Edits to a minibinder against a transglutaminase-like domain-containing protein

The target was a transglutaminase-like domain-containing protein from a Deltaproteobacteria bacterium.

Target sequence: MTTPLFHVSLPDTDDAAHFAPLQIALEGLAQINEWHIRRSLRRVARGLSDTIIPPLYASGVVYREEAPGHEDWMDVPAVLRQGYADCEDLAAYRTAELRVAGFNVEPVIKWQWVPREIMIRQGYPEHHLPGRGVWLVHCCVRWPDGRIEDPSRILGMGGQFMERI

Starting binder sequence: SKEPIKQDFDFDNITPEELKELEDIIFNLLTKLLKEQPVIVNIDIKLDDEEEKREVKALAEKIVNDAAAEAGKPVDLTITV

The two are predicted to dock like this:
């Protein structure tokens, strides 16, 4: 049975203060994923399982964009069962496996409010834009030296999304 | 029949130590969220076994209520089973 860990609804407003709880939730998802990965390793070491959680980039998981404004945030078991995930799921998976491996990384959310009129000028279909605008949201992994790692891009996200953040 | 990955991730054979680690992660997360602002917590539980549903619901309620007390903030909790 696959159940998303969190249901996230993005606000129809340009008030970025709404993202502070989402940043905290993304960190929480990463820590839950660390728990999954550490438990998987212990179970293998104890002979209770033959299968560890695979490295993200060798897992067969691919990037797929979900519809704006309605995102299910999935932990590692749900991502592996589904075989594809959006940027928050991928960033939390990658952060967790790196932390288990001893690297001091963090998941980060980048966001940008884009008014409806600008999206229409950019070529988005007007009937796909029901509110006053959209939040363009992207999740990555930040390394201690400031480098940004983008699991979504590595796993198949198009460069066009990258240009908007 | 199910893939091995699903069996490994359904909390089968979780040890008391592993459960405590997970509870602490969730408690710290909820405490931080509640310190930022009052939150609405919705937990969607999709389990077949009625006893397991009751046990998971009781654990979730305890963790959320403990985090609310620590944060000094109210919480609206909804658990769907």
């Amino acid at each position: 049975m696959t159940t998303p860990l969190f249901h996230v609804s993005l606000p129809d407003t340009d008030d970025a203060a709404h993202f502070a709880p989402l940043q905290i939730a993304l960190e929480g998802l990463a820590q839950i994923n660390e728990w999954h990965i550490r438990r998987s390793l212990r179970r293998v070491a104890r002979g209770l399982s033959d299968t560890i959680i695979p490295p993200l980039y060798a897992s067969g998981v691919v990037y797929r964009e979900e519809a704006p404004g309605h995102e299910d945030w999935m932990d590692v078991p749900a991502v592996l069962r589904q075989g594809y995930a959006d940027c928050e799921d991928l960033a939390a998976y990658r952060t967790a496996e790196l932390r288990v491996a001893g690297f001091n990384v963090e998941p980060v959310i980048k966001w940008q409010w884009v008014p409806r009129e600008i999206m229409i000028r950019q070529g988005y279909p007007e009937h796909h834009l029901p509110g006053r605008g959209v939040w363009l949201v992207h999740c990555c992994v930040r390394w201690p030296d400031g480098r940004i790692e983008d699991p979504s891009r590595i796993l198949g996200m198009g460069g066009q999304f990258m240009e908007r953040i | 029949s199910k893939e091995p990955i699903k069996q490994d991730f359904d909390f089968d054979n979780i040890t008391p130590e592993e459960l405590k680690e997970l509870e602490d992660i969730i408690f710290n997360l909820l405490t931080k969220l509640l310190k930022e602002q009052p939150v609405i917590v919705n937990i969607d539980i999709k389990l077949d076994d009625e006893e397991e549903k009751r046990e998971v619901k009781a654990l979730a309620e305890k963790i959320v209520n403990d985090a609310a007390a620590e944060a000094g903030k109210p919480v609206d909790l909804t658990i769907t089973v």

Every structure and binding outcome here was computed, not measured.

1. The E18F variant was set against the starting design, and its predicted binding was far inferior. Binder E18, in the first helix, had formed salt bridges with target R39 and R42, and had both packing and a backbone hydrogen bond with target W35. The variant could not be placed reliably on the target. Phenylalanine cannot form salt bridges, so the lost charge was a likely cause, perhaps along with the added bulk.

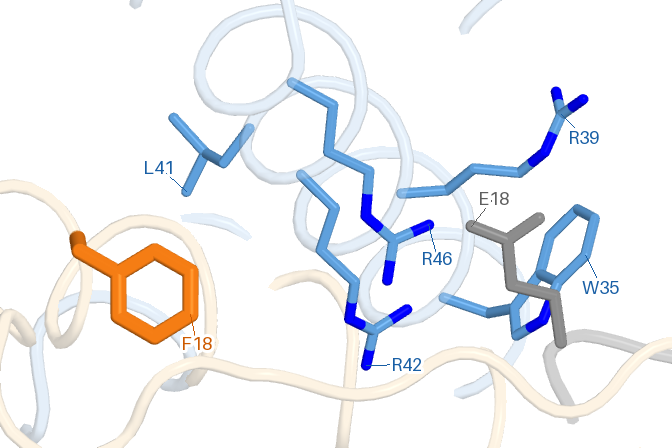
E18F laid onto the earlier pose near target W35, R39 and R42, with the old side chain gray, the new one orange and target residues blue. Dashes in these pictures mark polar contacts in a single prediction; some don't hold up in repeat predictions, and the text doesn't count them.

2. Predicted binding after L22Q deteriorated. Binder L22, also in the first helix, had rested against target W35, and with glutamine there no dependable pose emerged. A polar amide was probably a poorer partner than leucine for the broad, largely nonpolar indole ring.

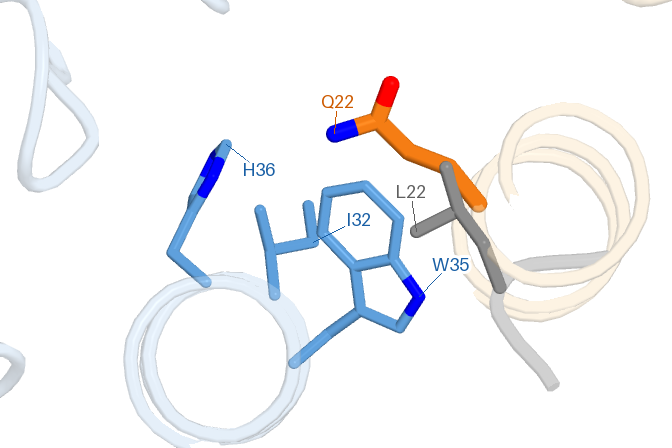
L22Q with target I32, W35 and H36.

3. With F9Y, I25A and L33Y, the binder's modelled hold loosened sharply. Binder F9 had packed against target I53, P77 and L80, binder I25 against target Q31, and binder L33 against target P21 and I24. The variant's placement was uncertain. Two hydroxyls added at nonpolar contacts and a shortened helix side chain could each have hurt, but their effects were not separable.

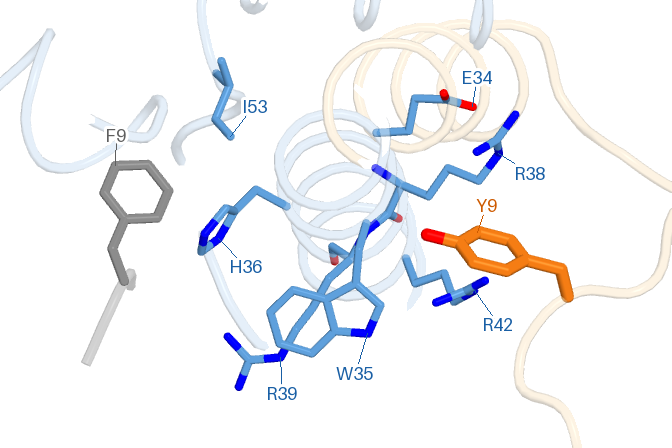
F9Y laid onto the earlier pose, with target W35, R38, R39 and I53.

4. The predicted grip of the F11L, L22D and K46I variant weakened greatly. Binder F11 and L22 had both leaned on target W35, while binder K46 had touched target M1. No convincing complex was obtained. Given the glutamine result, a charge at position 22 was a reasonable suspect, although the other edits may have contributed.

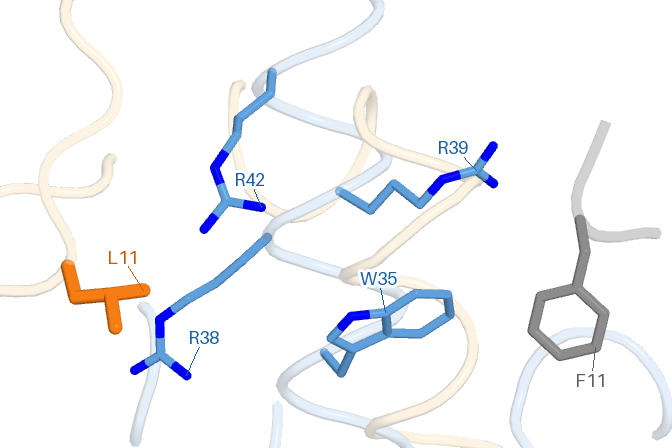
F11L laid onto the earlier pose, with target W35, R38, R39 and R42.

5. The K6P, D8S and E52L variant was compared with the starting design, and its computed binding was indistinguishable. Binder positions 6 and 52 had no lasting target contact before or after, and position 8 lost its hydrogen bond to target S49. The pose moved, bringing binder F9 against target T51 and I52, and binder V39 against target H18. Gains and losses may have cancelled.

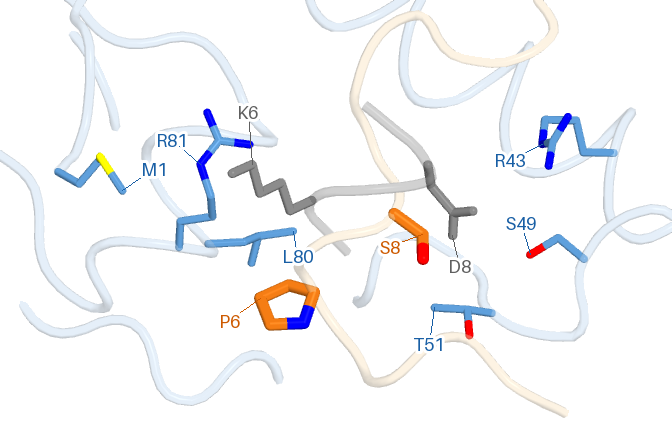
D8S and K6P with target S49, T51, L80 and R81.

6. Predicted binding after F11L, E18D and E21N remained comparable. Binder L11 still packed against target W35, and binder D18 kept the glutamate's contacts, including the salt bridges to target R39 and R42. Binder position 21 lost its bridge to target R42 and only grazed target W35. This suggested that charge mattered more than length at 18, and that the bridge from 21 was dispensable in this setting.

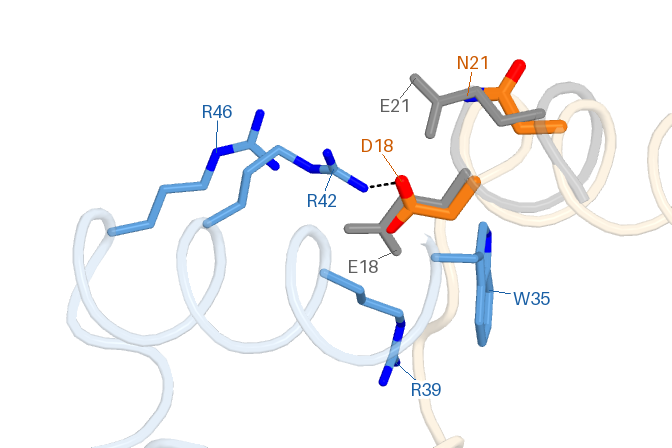
E18D and E21N with target W35, R39, R42 and R46.

7. With D8S alone, the modelled hold tightened greatly, and this became the best design so far. Position 8, in the binder's first strand, traded its hydrogen bond to target S49 for packing against target P77. In the shifted pose, binder D12 gained a backbone hydrogen bond to target R43, and binder N13 and I14 met target L48 and R39, respectively. Binder E18 stopped packing against target W35. A small, neutral residue may have let the strand settle differently, a benefit apparently masked by the accompanying edits in variant 5.

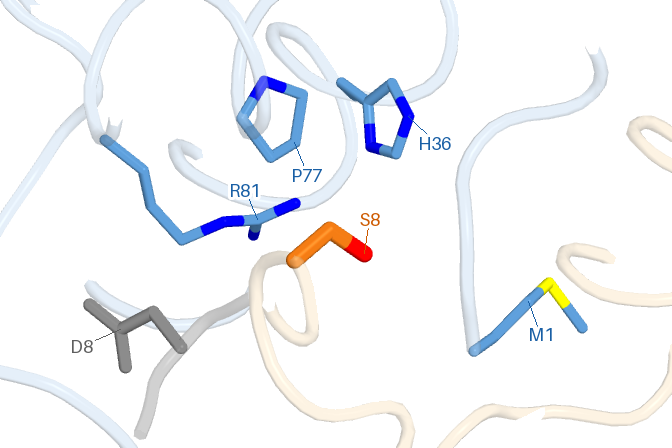
D8S, with the old binder laid onto the new pose, near target H36, P77 and R81.

8. The predicted grip loosened when D10W, Q37W and D44T were added to the D8S design. Binder W37 kept the contact with target P21 and reached target H18, but binder position 10 lost a backbone hydrogen bond to target R39, and position 44 its faint touch on target T2. The binder also moved, undoing the recent contacts of its N13 and I14. Those losses seemed to outweigh the extra aromatic packing.

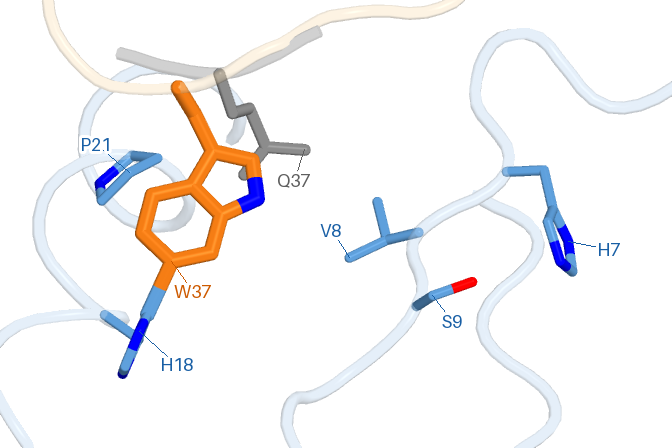
Q37W with target H7, V8, S9, H18 and P21.

9. The E55A variant was set against the best design so far, and their predicted binding could not be told apart. Neither glutamate nor alanine at this site in the binder's second helix made steady contact with the target, which fitted the result. The edit was not kept.

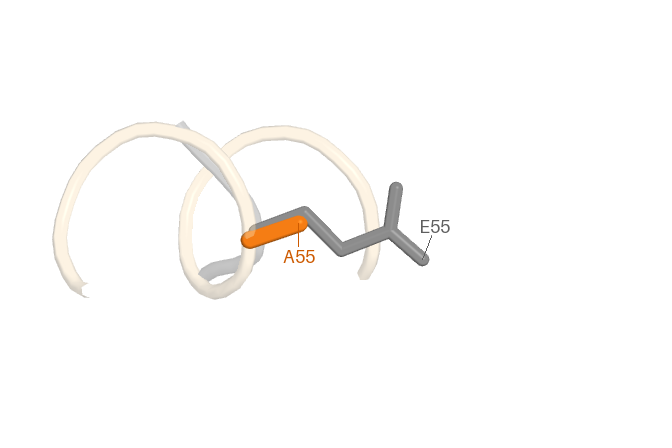
E55A, with the old binder laid onto the new pose and no target residue close enough to draw.

10. Computed binding after L33F deteriorated badly. Binder L33 had packed against target P21 and I24, and phenylalanine kept both while adding target A25. However, the pose shifted. Binder I5 and L22 found new contacts, while binder D12 and N13 lost theirs with target R43 and L48. The larger ring may have levered the binder out of a better overall fit.

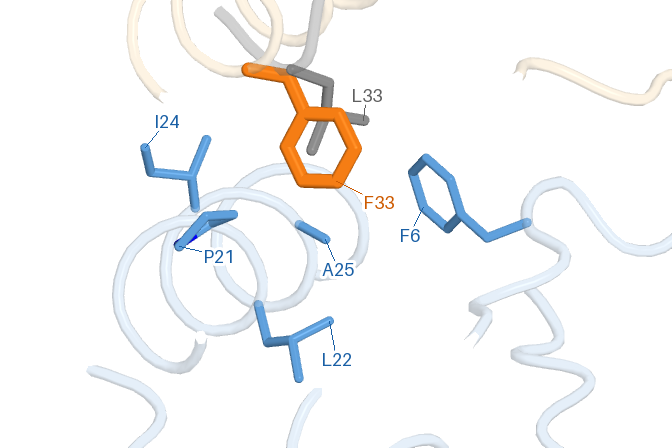
L33F with target F6, P21, I24 and A25.

11. With K2L, F9N and Q37L, the predicted hold became much looser. Binder K2 had lain against target D72 and binder Q37 against target P21, and the variant had no trustworthy pose. Binder F9 had lacked a steady target contact in the D8S design, so any harm from asparagine might have come through the binder's own fold. No single edit could be blamed.

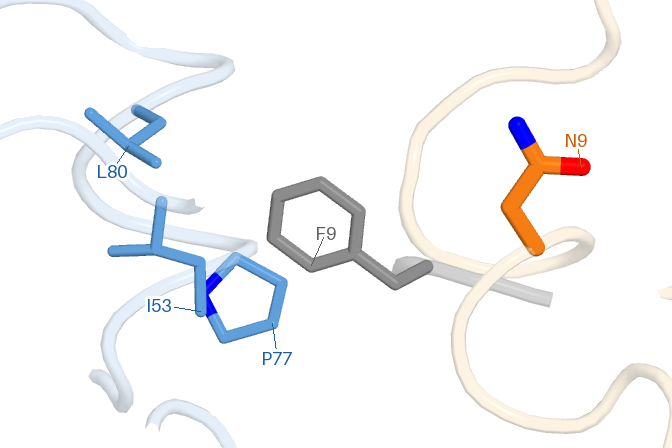
F9N with target I53, P77 and L80.

12. The modelled grip of the I5E variant slackened severely. Binder I5, in the first strand, had only brushed target L5, M74 and A78, yet the variant could not be positioned with confidence. All of those neighbors are nonpolar, so a carboxylate may have been costly to accommodate. Glutamate also favors a strand less than isoleucine does.

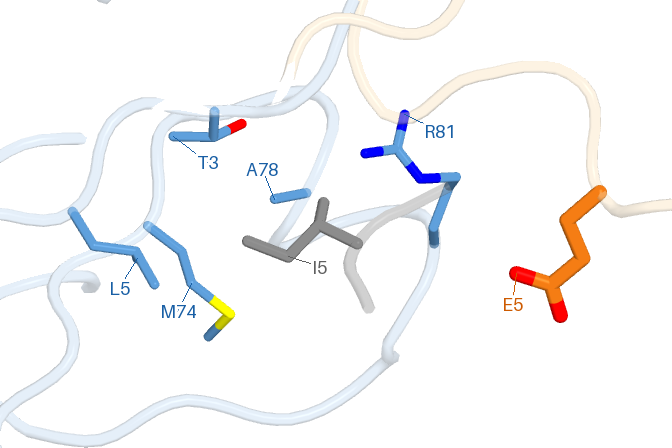
I5E laid onto the earlier pose, with target L5, M74 and A78.

13. The F11W, E21Y and D44Y variant was compared with the best design so far, and its predicted binding was much poorer. Binder position 21 exchanged its salt bridge with target R42 for packing on target W35, and binder N13 lost target L48. The other new rings found little: binder W11 skimmed target R39, and binder Y44 skimmed target T3 and L5. Since variant 6 had tolerated losing that bridge, added bulk was a plausible part of the cost.

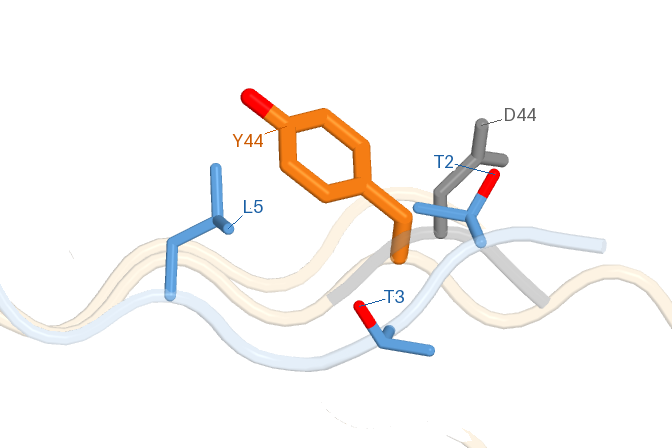
D44Y with target T2, T3 and L5.

14. Predicted binding after Q37L worsened. This residue, in the loop after the binder's first helix, packed against target P21 as either glutamine or leucine. The contacts did not explain the difference.

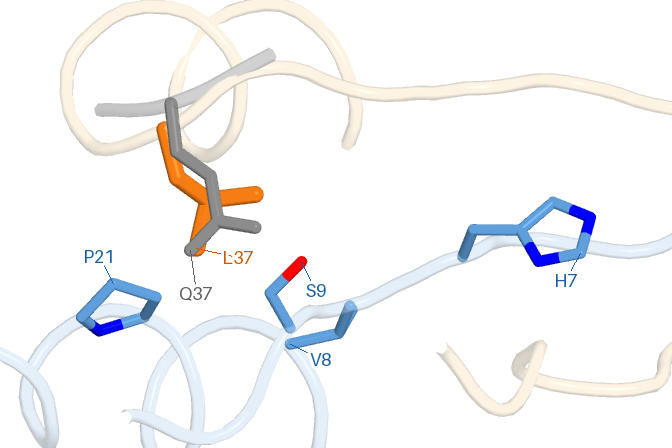
Q37L with target H7, V8, S9 and P21.

15. With Q7I, D12N and A60L, the computed hold tightened greatly, and all three joined D8S in the best design so far. Binder Q7 had hardly reached target M1 and T2, whereas isoleucine packed against target F6. Binder N12 kept a backbone hydrogen bond to target R39 but not R43, and binder position 60 still had no steady target contact. As the pose shifted, binder K6 formed a backbone-to-backbone hydrogen bond with target H7, binder I5 met target V8, and binder K2 met target H18. Binder D10, N13 and I14 each gave up a contact. Pairing with the target's strand, which isoleucine would suit, was a plausible source of the gain, but no edit was tested alone.

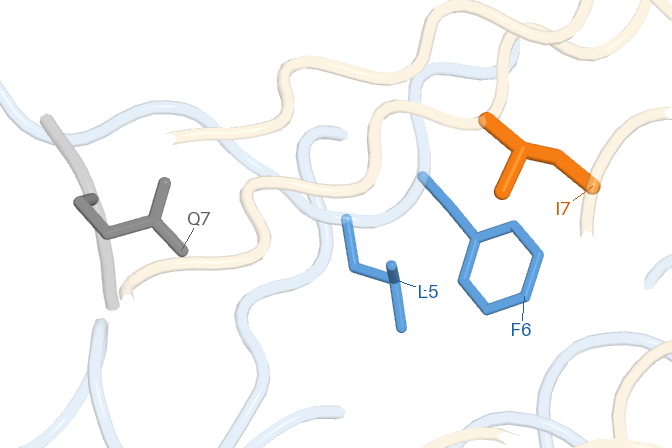
Q7I, with the old binder laid onto the new pose, near target L5 and F6.

16. The predicted grip of the L33F variant, this time built on the updated design, loosened. Phenylalanine again added target A25 to P21 and I24, and again the binder moved. The backbone partner of binder K6 changed from target H7 to S9, and that of binder S8 from target L5 to H7. Extra bulk on the helix thus appeared to slide the strand pairing by two residues.

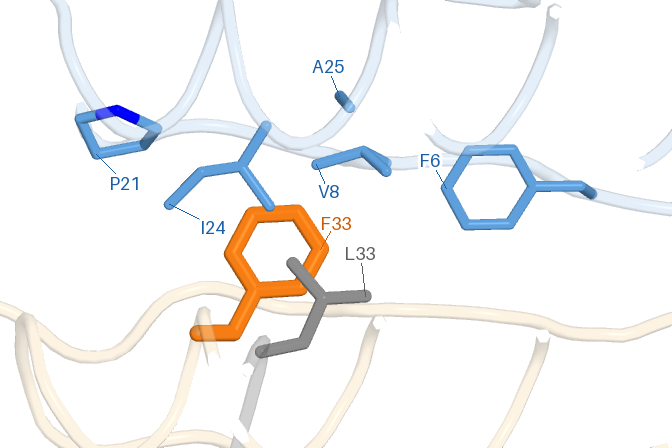
L33F with target F6, V8, P21, I24 and A25.

17. The E3K, E18V and L33F variant was set against the best design so far, and its modelled binding was far inferior. Binder position 3 lost its hydrogen bond and packing with target S9 and only grazed target H18. Binder V18 packed against target W35 but lacked the salt bridges to target R39 and R43, while binder F33 again reached target A25. Other contacts rearranged, with binder F9 leaving target I32. Removing the acids probably added to the cost of L33F, though their shares were unknown.

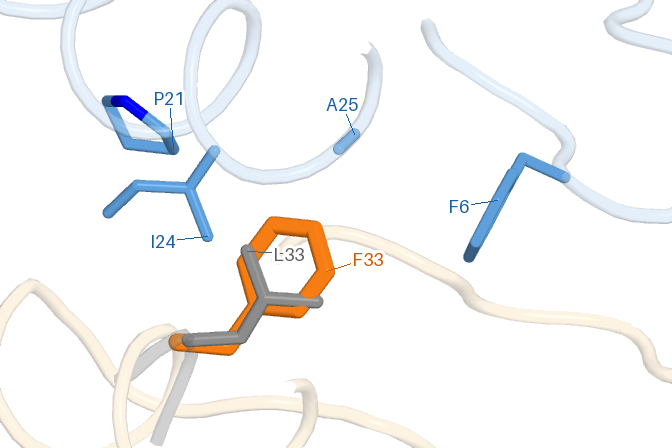
L33F with target F6, P21, I24 and A25.

18. Predicted binding after L22V remained comparable, and the edit was not kept. Valine preserved leucine's packing against target W35, and binder I25 gained a contact with target I32. Read alongside L22Q, this suggested that nonpolar character mattered more than exact size at position 22.

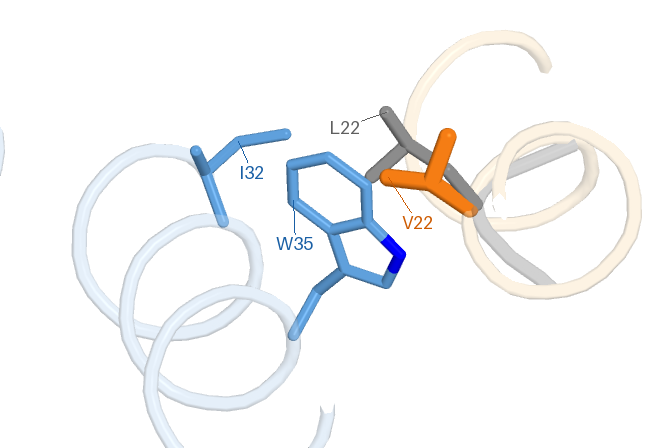
L22V with target I32 and W35.

The best design overall was variant 15, which carried Q7I, D8S, D12N and A60L and was predicted to bind far better than the start.

Final binder sequence: SKEPIKISFDFNNITPEELKELEDIIFNLLTKLLKEQPVIVNIDIKLDDEEEKREVKALLEKIVNDAAAEAGKPVDLTITV

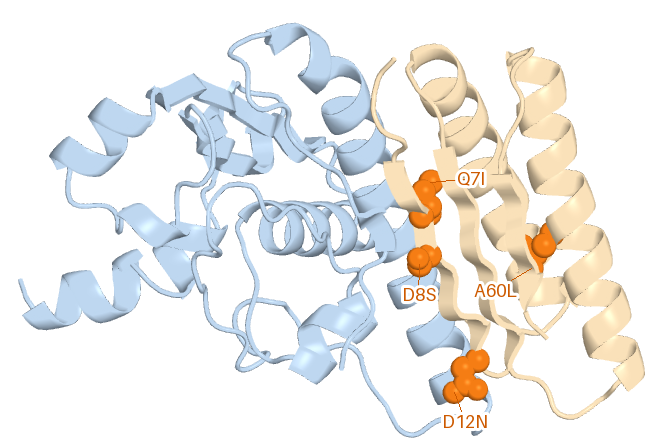
The final complex, with the target pale blue, the binder pale orange and side chains that differ from the start as orange spheres.

The predictions favored a binder that engaged this target with both a strand and a helix. On the strand, binder K6 and S8 paired through the backbone with target H7 and L5, while nonpolar binder I5, I7 and F9 covered target V8, F6, L5 and I32. A small, neutral serine at position 8 was the only gain traced to a single edit.

On the helix, the predictions favored an acid at binder position 18, facing the target arginines around R39, and an aliphatic residue at 22, against target W35. Leucine was preferred to phenylalanine at binder position 33, against target P21 and I24. Binder I25 and L29 packed along the target helix between those sites, and binder E21 bridged to target R42. The changes to avoid in the binder were a nonpolar residue at 18, a polar one at 22, an aromatic at 33, glutamate at 5 and leucine in place of Q37. Larger rings sometimes added contacts, but no variant that introduced one improved predicted binding.